Designing a minibinder for a Clostridium phage head morphogenesis protein

The target is a phage head morphogenesis domain-containing protein from Clostridium, possibly just one domain of it.

Target sequence: MIPRKNTAKDLWKPKRRIEVMYKRRLKQLVKKLQRRLKELKTTEEFIKELRKVANSPEFKRYADREAMKMVTQLFTDAGHTWRETAKKNSKGKEIYEALKKELKGPIGGAINEQIQRNAYLIKSMPLNVSKDITEHVAKEVFKGRRAEAIAEDLQKKVPYMLESKAKLIARTEVSKTSTALTKARAENIGLRFYYWKTSEDVRTRDSHRKMQDVICSFNEPPSPEKANNEKFVGYYDPGCIWNCRCYASVIINIDDIKFPHKVYHNGKIQLMTKKDFLEIMI

Starting binder, 68 residues: NEEYIQKLFSDIKKDFENGNRNEVFIEIIALAVLAYDSSDDDDDDDDDLFSPFSDEEIDFLDKAISSI

The predicted pose of the binder on its target:
Amino acid sequence: MIPRKNTAKDLWKPKRRIEVMYKRRLKQLVKKLQRRLKELKTTEEFIKELRKVANSPEFKRYADREAMKMVTQLFTDAGHTWRETAKKNSKGKEIYEALKKELKGPIGGAINEQIQRNAYLIKSMPLNVSKDITEHVAKEVFKGRRAEAIAEDLQKKVPYMLESKAKLIARTEVSKTSTALTKARAENIGLRFYYWKTSEDVRTRDSHRKMQDVICSFNEPPSPEKANNEKFVGYYDPGCIWNCRCYASVIINIDDIKFPHKVYHNGKIQLMTKKDFLEIMI
Amino acid sequence: NEEYIQKLFSDIKKDFENGNRNEVFIEIIALAVLAYDSSDDDDDDDDDLFSPFSDEEIDFLDKAISSI
Repeated sequence: MIPRKNTAKDLWKPKRRIEVMYKRRLKQLVKKLQRRLKELKTTEEFIKELRKVANSPEFKRYADREAMKMVTQLFTDAGHTWRETAKKNSKGKEIYEALKKELKGPIGGAINEQIQRNAYLIKSMPLNVSKDITEHVAKEVFKGRRAEAIAEDLQKKVPYMLESKAKLIARTEVSKTSTALTKARAENIGLRFYYWKTSEDVRTRDSHRKMQDVICSFNEPPSPEKANNEKFVGYYDPGCIWNCRCYASVIINIDDIKFPHKVYHNGKIQLMTKKDFLEIMI
Repeated sequence: NEEYIQKLFSDIKKDFENGNRNEVFIEIIALAVLAYDSSDDDDDDDDDLFSPFSDEEIDFLDKAISSI
């Protein structure tokens, strides 16, 4: 059995630069929100202003634009064909017609869905922070703290609450969007099998680390936890749970697989021969 | 490619006014792709999808993006 070469330079891996840019843009949004909250003194004032922001057309348009930028950057970078065509010809019409054809297929739906999802997550931040404020105040009142002390703490805590939610979105949604686009492209050409790939980050969950190079199918999203005898969290594709940077490395040609190989099938990780694997491809 | 970018803007405006949401979606993504490929890829500077457009044109594009 020849050991499979494991490299973190897979073309399917989303560029970390896109996550860093999304995080930076969301931080800029957070700074604008923090300035609006700067001189507020009471819990009621914080909640009122956050609700006003949530209903603001300017904020909603900003969220829509930032979501579209991130998803578009992932689409452009993952689509080497588009970048190669653009560099080669510089003819906008030919690029537009090829892009139009691709966007009418399944990837267009995946792009739109990820834009709408990310826009919704950003738009929900002010109200989610308002909810966190309400819960925090209730806990502190139960402890017997005075309203004035609680309100002074909010000046320090609310900026952090906003930053925390923005960071979580940036860390998770780039990977989730990348997987959605990869899945859509694979399915469009009849491919469904991939290697589960982890990031090189040592902070990867233990259940996900155990999934490294396991062959999975987009038709049967795995439970990394259940398959590895850990507490069940759900069934999901790589990168599609909070704080996950895993990705799908699509298998183009099954003859490149080095058997026997670990395959996730019927809820279990199984060591399969080529014969075993060919039987499940039907 | 600035000539075609202006054509895309005109097409977006026409399709937005006509309620052609699918065409607006395609055209906005195409505009973003062309703007991204025109930028310096080695630099992480803020990209501005709308840098060649006036403030009024940018306000319209923001409305069109929100209509998707």

The site is helical. It includes the target's nonpolar M68, F75, I95, L99, L103 and I111, along with charged residues such as R17, R65, K69, R83 and K100. The binder's second helix lies across it, with further contacts from helices 1, 3 and 4 and an acidic loop. Nothing here has been tested at the bench: all structures and effects on binding are computed.

Each trial alters the best design so far, called the parent. Changes always refer to binder residues.

Trial 1. What does D43I do in the acidic loop? Prediction: it scores above the parent and is carried forward. The aspartate only grazes the target's R17, whereas isoleucine rests against it. Arginine has a hydrocarbon stretch beneath its charged tip, and covering that stretch may be worth more than a loosely placed opposite charge.

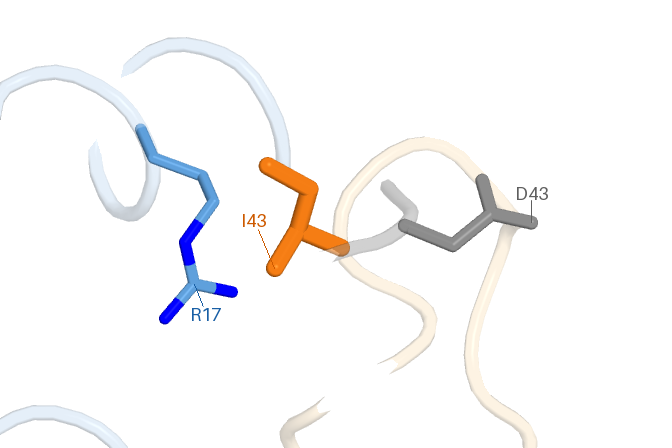
D43I beside target R17, with the old side chain in gray, the new one in orange and target residues in blue. Throughout, dashed lines are the polar contacts of just the one model drawn; the text follows the consensus of the predictions, so the two can differ.

Trial 2. How does F25L fare in helix 2? Prediction: below the parent, which stays. Phenylalanine lies against the target's G108, I111 and N112. With leucine the model cannot place the binder reliably, so the new contacts are unknown. A shorter, branched side chain may cover this patch less well.

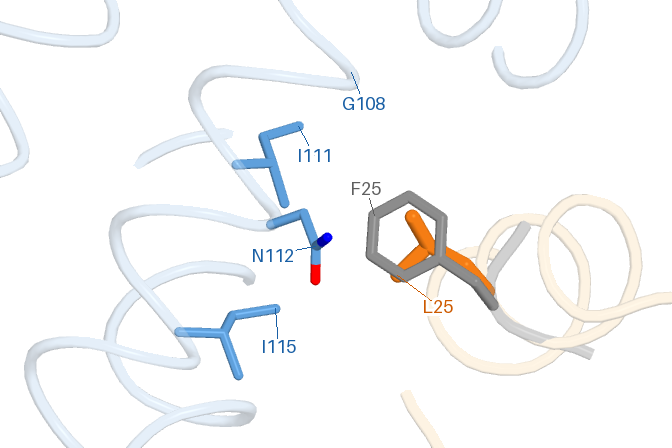
F25L with target G108, I111, N112 and I115.

Trial 3. What follows from I29R/L34F/Y36L/I43M? Prediction: the score falls far below the parent's, with no dependable pose, and the set is dropped. In the parent, binder I29 sits among the target's M68, F75, L103 and I111, and L34 brushes target I95. Binder Y36 hydrogen-bonds to target R17 and meets Q73 and T76, while I43 also leans on R17. Burying arginine's charge at position 29 is a likely problem, though no change is isolated.

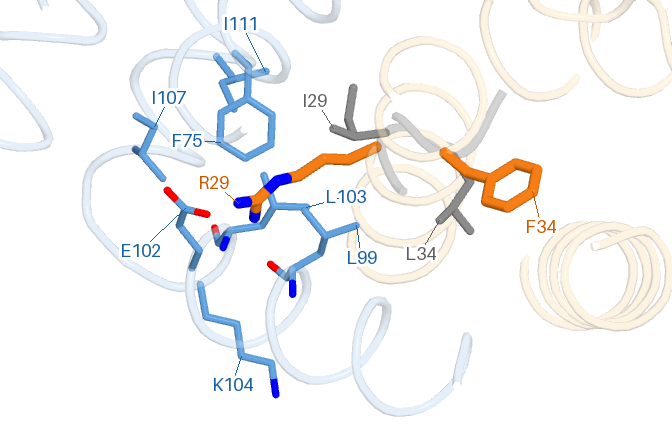
I29R and L34F, with the variant laid onto the parent's pose, near target F75, L99, L103 and I111.

Trial 4. And Y4L/F25G/I43D/S66A? Prediction: this variant scores below the parent and is discarded; its pose is uncertain. The parent's Y4, in helix 1, touches target G92 and K93, and its S66, in helix 4, hydrogen-bonds to target D64. Glycine removes the side chain at 25 and tends to weaken a helix, while I43D undoes trial 1. Either could contribute.

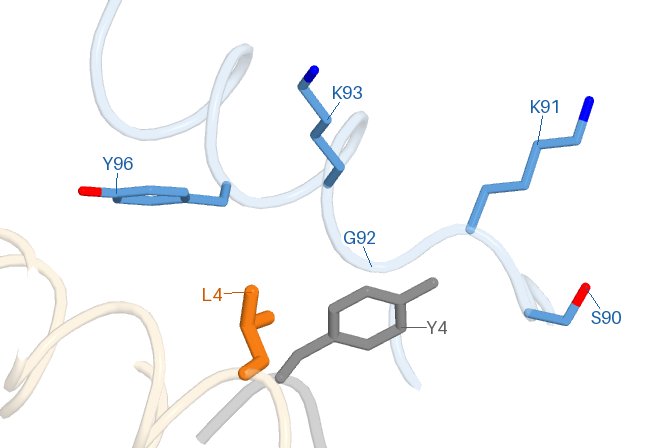
Y4L with target S90, K91, G92, K93 and Y96.

Trial 5. What happens with Y36I/D37Y, late in helix 2? Prediction: the pair scores above the parent and replaces it. Position 36 gives up its hydrogen bond to target R17, keeps Q73 and T76, and adds T72. At 37, an aspartate that scarcely reaches target T76 and R83 becomes a tyrosine lying on W82 and A86. The new nonpolar contact plausibly outweighs losses elsewhere, between binder I28 and target M68 and between binder I29 and target F75, but the two changes share the credit.

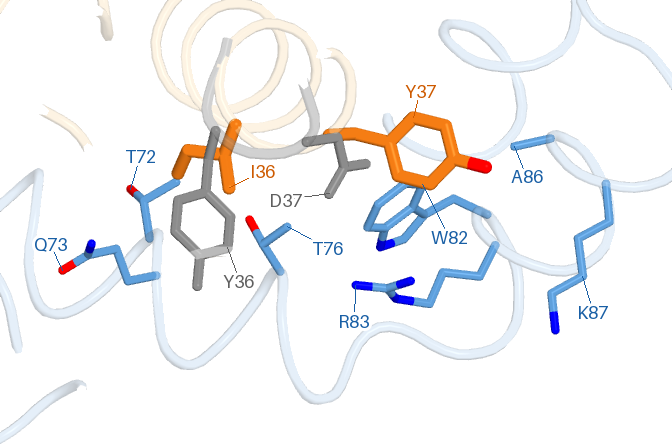
Y36I and D37Y with target T72, Q73, T76, W82, R83 and A86.

Trial 6. How does F25H compare? Prediction: it scores below the parent, so phenylalanine remains. Histidine touches and hydrogen-bonds to target N112 but lets go of G108 and I111. Elsewhere, binder I28 and I29 pick up target M68 and I115, while binder L34 loses target I95. The hydrogen bond apparently does not repay the move to a more polar side chain.

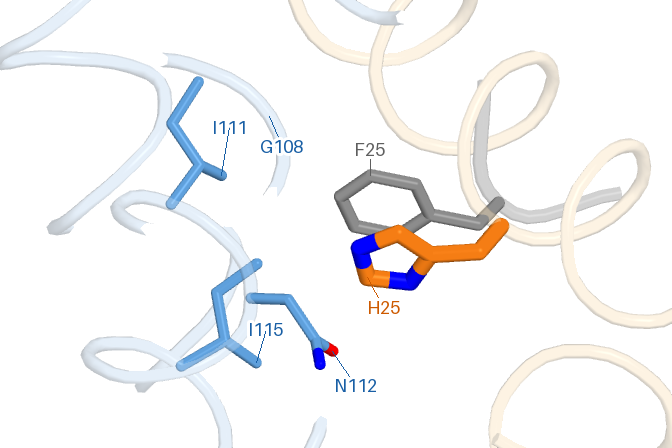
F25H with target G108, I111, N112 and I115.

Trial 7. What does A32M do in the middle of helix 2? Prediction: it scores about level with the parent and is not adopted. Alanine already touches target M68 and T72, and methionine extends to K69. A few contacts appear elsewhere, but binder I29 loses target I111. There seems to be room for the longer side chain, with little reward.

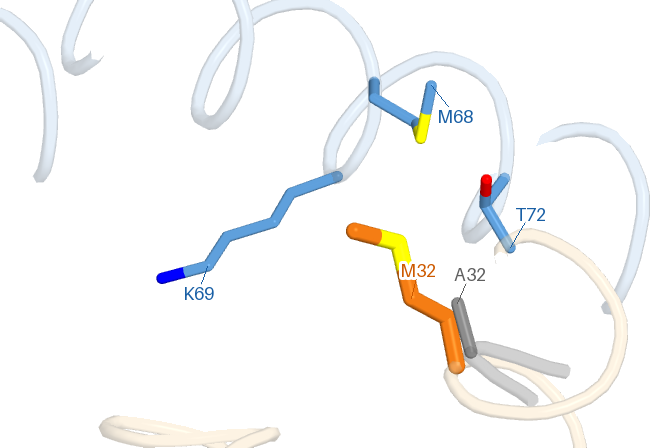
A32M with target M68, K69 and T72.

Trial 8. Where does E27I/I36V/D46L/D62E land? Prediction: below the parent, and none of it is kept. Isoleucine at 27 firms up a faint contact with target Y96. Valine at 36 holds target T76 but loses T72 and Q73. In helix 3, position 46 shifts from target M21 to K69, and in helix 4, glutamate at 62 preserves the salt bridge to target R65. The shortened reach at 36 is one possible cause among several.

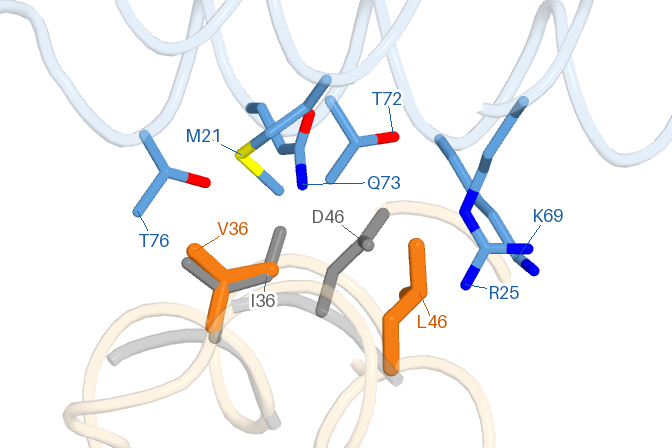
I36V and D46L with target M21, R25, K69, T72, Q73 and T76.

Trial 9. What comes of L34M in helix 2? Prediction: the score is essentially unchanged, and leucine stays. Leucine touches target I95, whereas methionine meets G92, Y96 and L99. The wider set of neighbours brings no advantage, suggesting that either nonpolar side chain serves here.

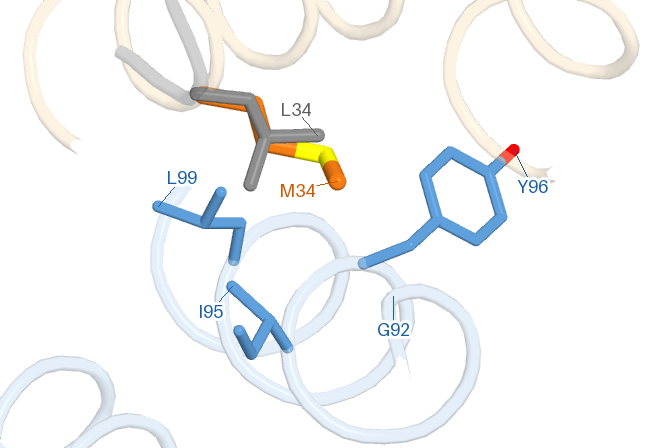
L34M with target G92, I95, Y96 and L99.

Trial 10. How does Y4L/L8I/F25M perform? Prediction: it scores above the parent and takes its place. In helix 1, position 4 keeps target G92 and trades K93 for Y96, which position 8 continues to touch. Binder D11 gains a hydrogen bond to that same tyrosine. Methionine at 25 retains only target N112, binder K7 comes near the like-charged target K100, and binder S66 loses its bond to target D64. A better fit around Y96 may offset these costs, but no single change can be credited.

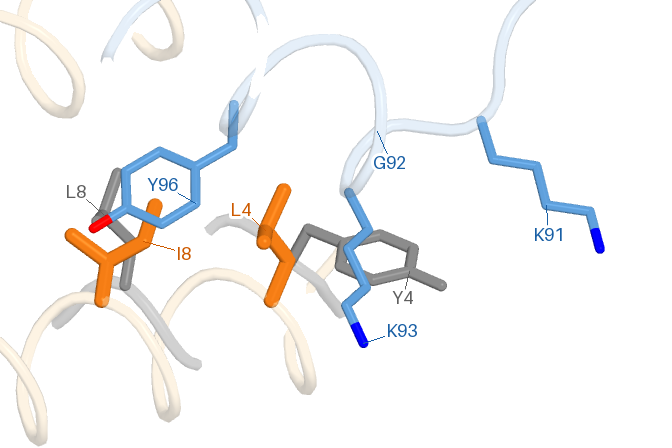
Y4L and L8I with target K91, G92, K93 and Y96.

Trial 11. What about L4I/A32N/D47N/L49K? Prediction: the set scores below the parent and is left behind. Isoleucine at 4 keeps target G92 and Y96 and adds K93. Asparagine at 32 has only a tenuous hold on target M68 and T72, where alanine sat against T72. In helix 3, position 47 loses a backbone hydrogen bond to target K69, and lysine at 49 abandons leucine's contacts with M68 and K69. Putting a positive charge near target K69, in place of nonpolar contact, may account for part of the drop.

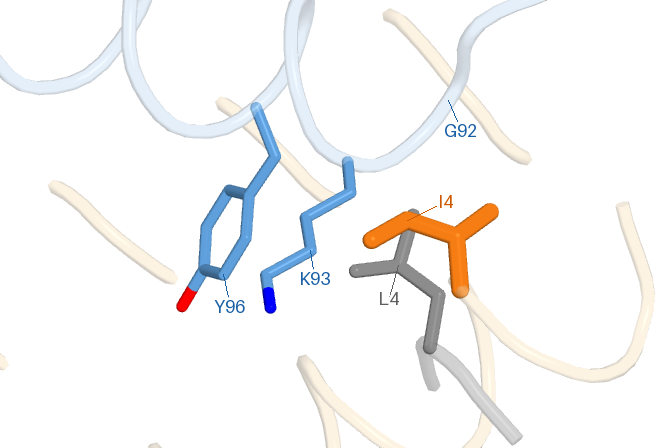
L4I with target G92, K93 and Y96.

Trial 12. What is the effect of I26K/Y37R/D62P/I68F? Prediction: a score far below the parent's and no trustworthy pose; the parent stands. Binder I26 normally nestles against target K100, L103 and K104, so lysine would face like charges. Arginine replaces the ring lying on target W82 and A86. Proline removes the salt bridges from position 62 to target R61 and R65 and may distort helix 4. The terminal binder I68 only skims target N112 and Q116. Several liabilities are plausible, and they cannot be separated.

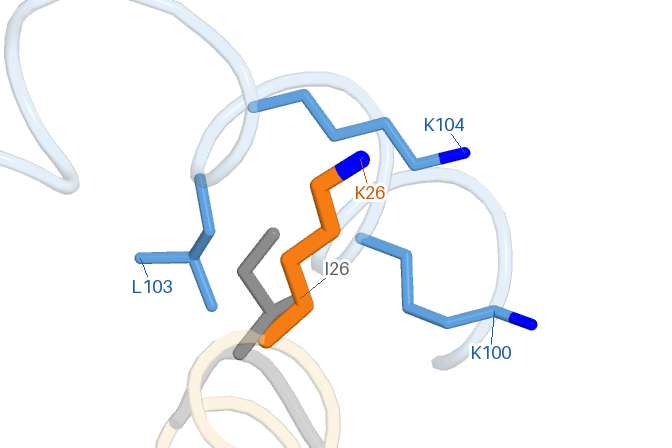
I26K, with the variant laid onto the parent's pose, near target K100, L103 and K104.

Trial 13. How does A32M behave on the current parent? Prediction: the two score about the same, and alanine is retained. Methionine adds target M68 to the existing T72 contact. Binder Y37 gains contacts with target G79 and R83, but binder I29 loses target I111 and I115, so gains and losses may cancel.

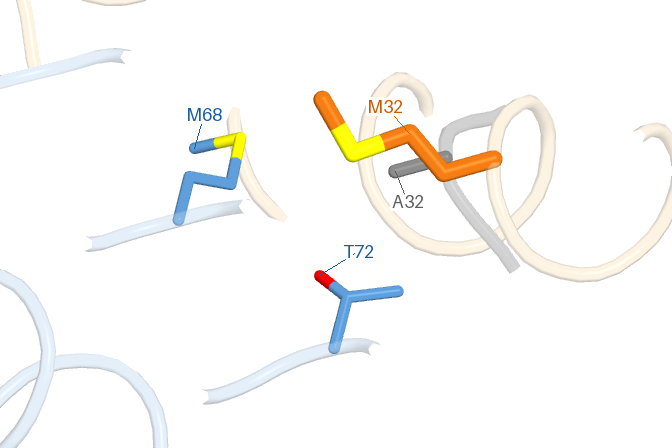
A32M with target M68 and T72.

Trial 14. What does I29V/Y37I/D44Y/S66A bring? Prediction: it scores above the parent and is carried forward whole. Valine at 29 keeps target L103 and I111, loses I115 and gains T72 and F75, perhaps because a smaller side chain lets the helix settle differently. Isoleucine at 37 still covers target W82 and A86. In the loop, position 44 goes from grazing target K69 to lying against it, with a hydrogen bond to T72 and a backbone bond to R25. Alanine at 66 just brushes target D64. Binder D46 also gains a salt bridge to target R65, while binder D45 loses one to R24. Which change matters most is unresolved.

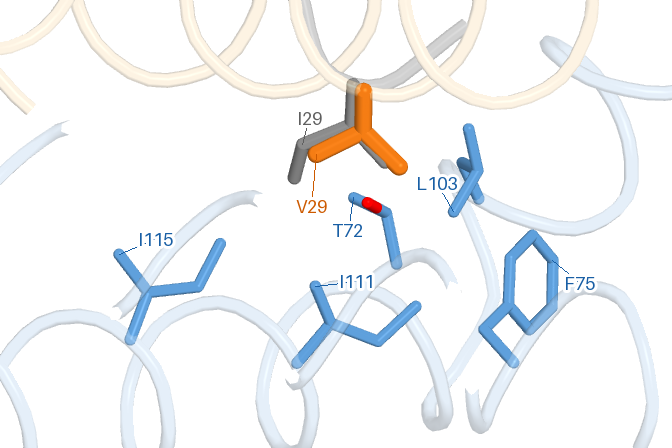
I29V with target T72, F75, L103, I111 and I115.

Trial 15. How does I37E/A66N turn out? Prediction: it scores below the parent and is set aside. Glutamate leaves target W82 and A86 for T76 and R83, forming a salt bridge with the arginine. Asparagine at 66 remains marginal, near target D64 and K123, and binder V29 loses target I111. Together with trial 5, this suggests that position 37 gains more from nonpolar cover than from an exposed charge pair.

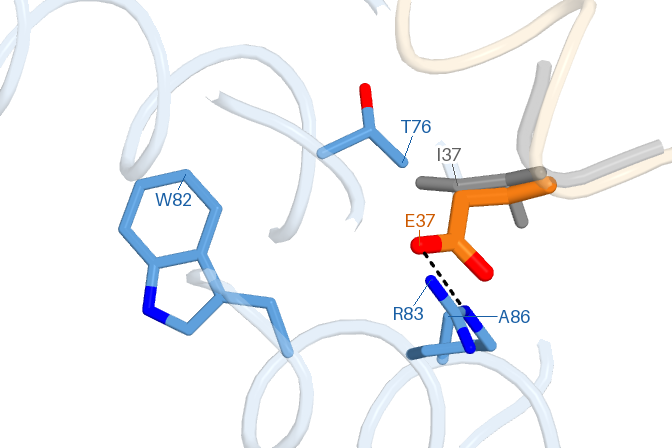
I37E with target T76, W82, R83 and A86.

Trial 16. What does A32M do alongside binder V29? Prediction: it roughly ties with the parent, which is kept. Methionine again reaches target M68 as well as T72. Binder Y44 picks up target R17 and I18, but binder V29 loses target I111 and binder I37 exchanges target W82 for I95. The extra bulk seems to redistribute contacts without a net benefit.

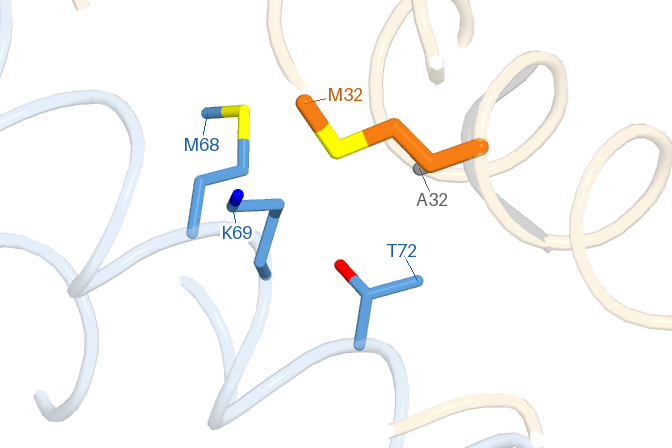
A32M with target M68, K69 and T72.

Trial 17. And A32M/Y44D together? Prediction: the score is about even with the parent's, so neither is adopted. Methionine adds target M68 as before. Aspartate at 44 surrenders the tyrosine's contacts with target R25, K69 and T72 and only skirts M21, and two of the binder's salt bridges disappear. The contacts do not explain why this costs so little. Since A32M alone is neutral, Y44 may not be essential to the gain in trial 14.

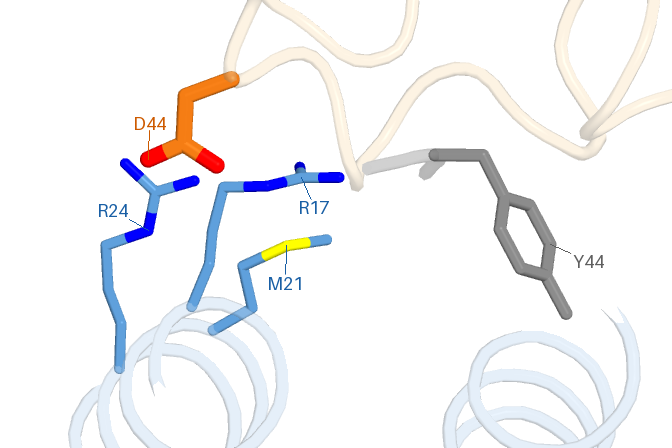
Y44D, with the parent laid onto the new pose, near target R17, M21 and R24.

The best design overall comes from trial 14. It carries Y4L/L8I/F25M/I29V/Y36I/D37I/D43I/D44Y/S66A, scores far above the starting binder and has a confidently predicted interface.

Final sequence: NEELIQKIFSDIKKDFENGNRNEVMIEIVALAVLAIISSDDDIYDDDDLFSPFSDEEIDFLDKAIASI

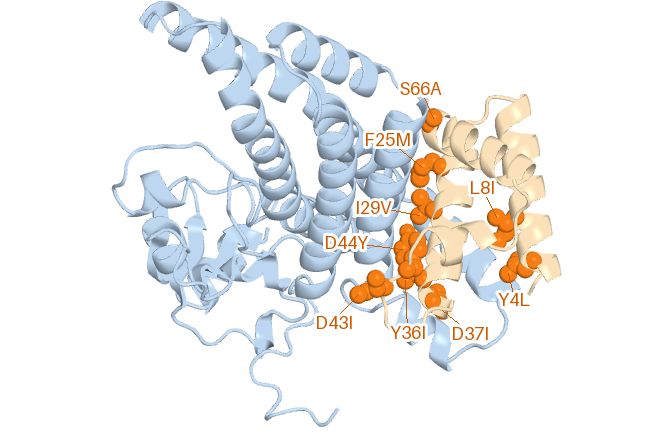
The whole final complex, with the target pale blue, the binder pale orange and side chains that differ from the start as orange spheres.

What does this target want from a binder? The predictions favor a nonpolar face on helix 2. Binder I26, V29, A30, V33 and L34 cover the target's F75, I95, Y96, L99, L103 and I111. Isoleucine at 36 spans target T72, Q73 and T76, and tyrosine or isoleucine at 37 covers W82 and A86. Position 25 appears to want a long or large nonpolar side chain: phenylalanine outscores leucine and histidine, and methionine belongs to an improved combination. Alanine is enough at 32, and methionine adds nothing there or at 34.

Around this core, the predictions favor aliphatic residues at binder positions 4 and 8, next to target Y96, and isoleucine at 43, which first contacts target R17 and finally M21. Acidic binder residues 42, 46 and 62 pair with target R17, R61, R65 and K69, though their individual worth is untested.

The predictions weigh against positive charges at binder positions 26, 29, 37 and 49, an acid at 37, and proline or glycine at helical contacts, although all that evidence comes from combined changes. An added hydrogen bond or salt bridge is not expected to help if it displaces well-fitted nonpolar contact.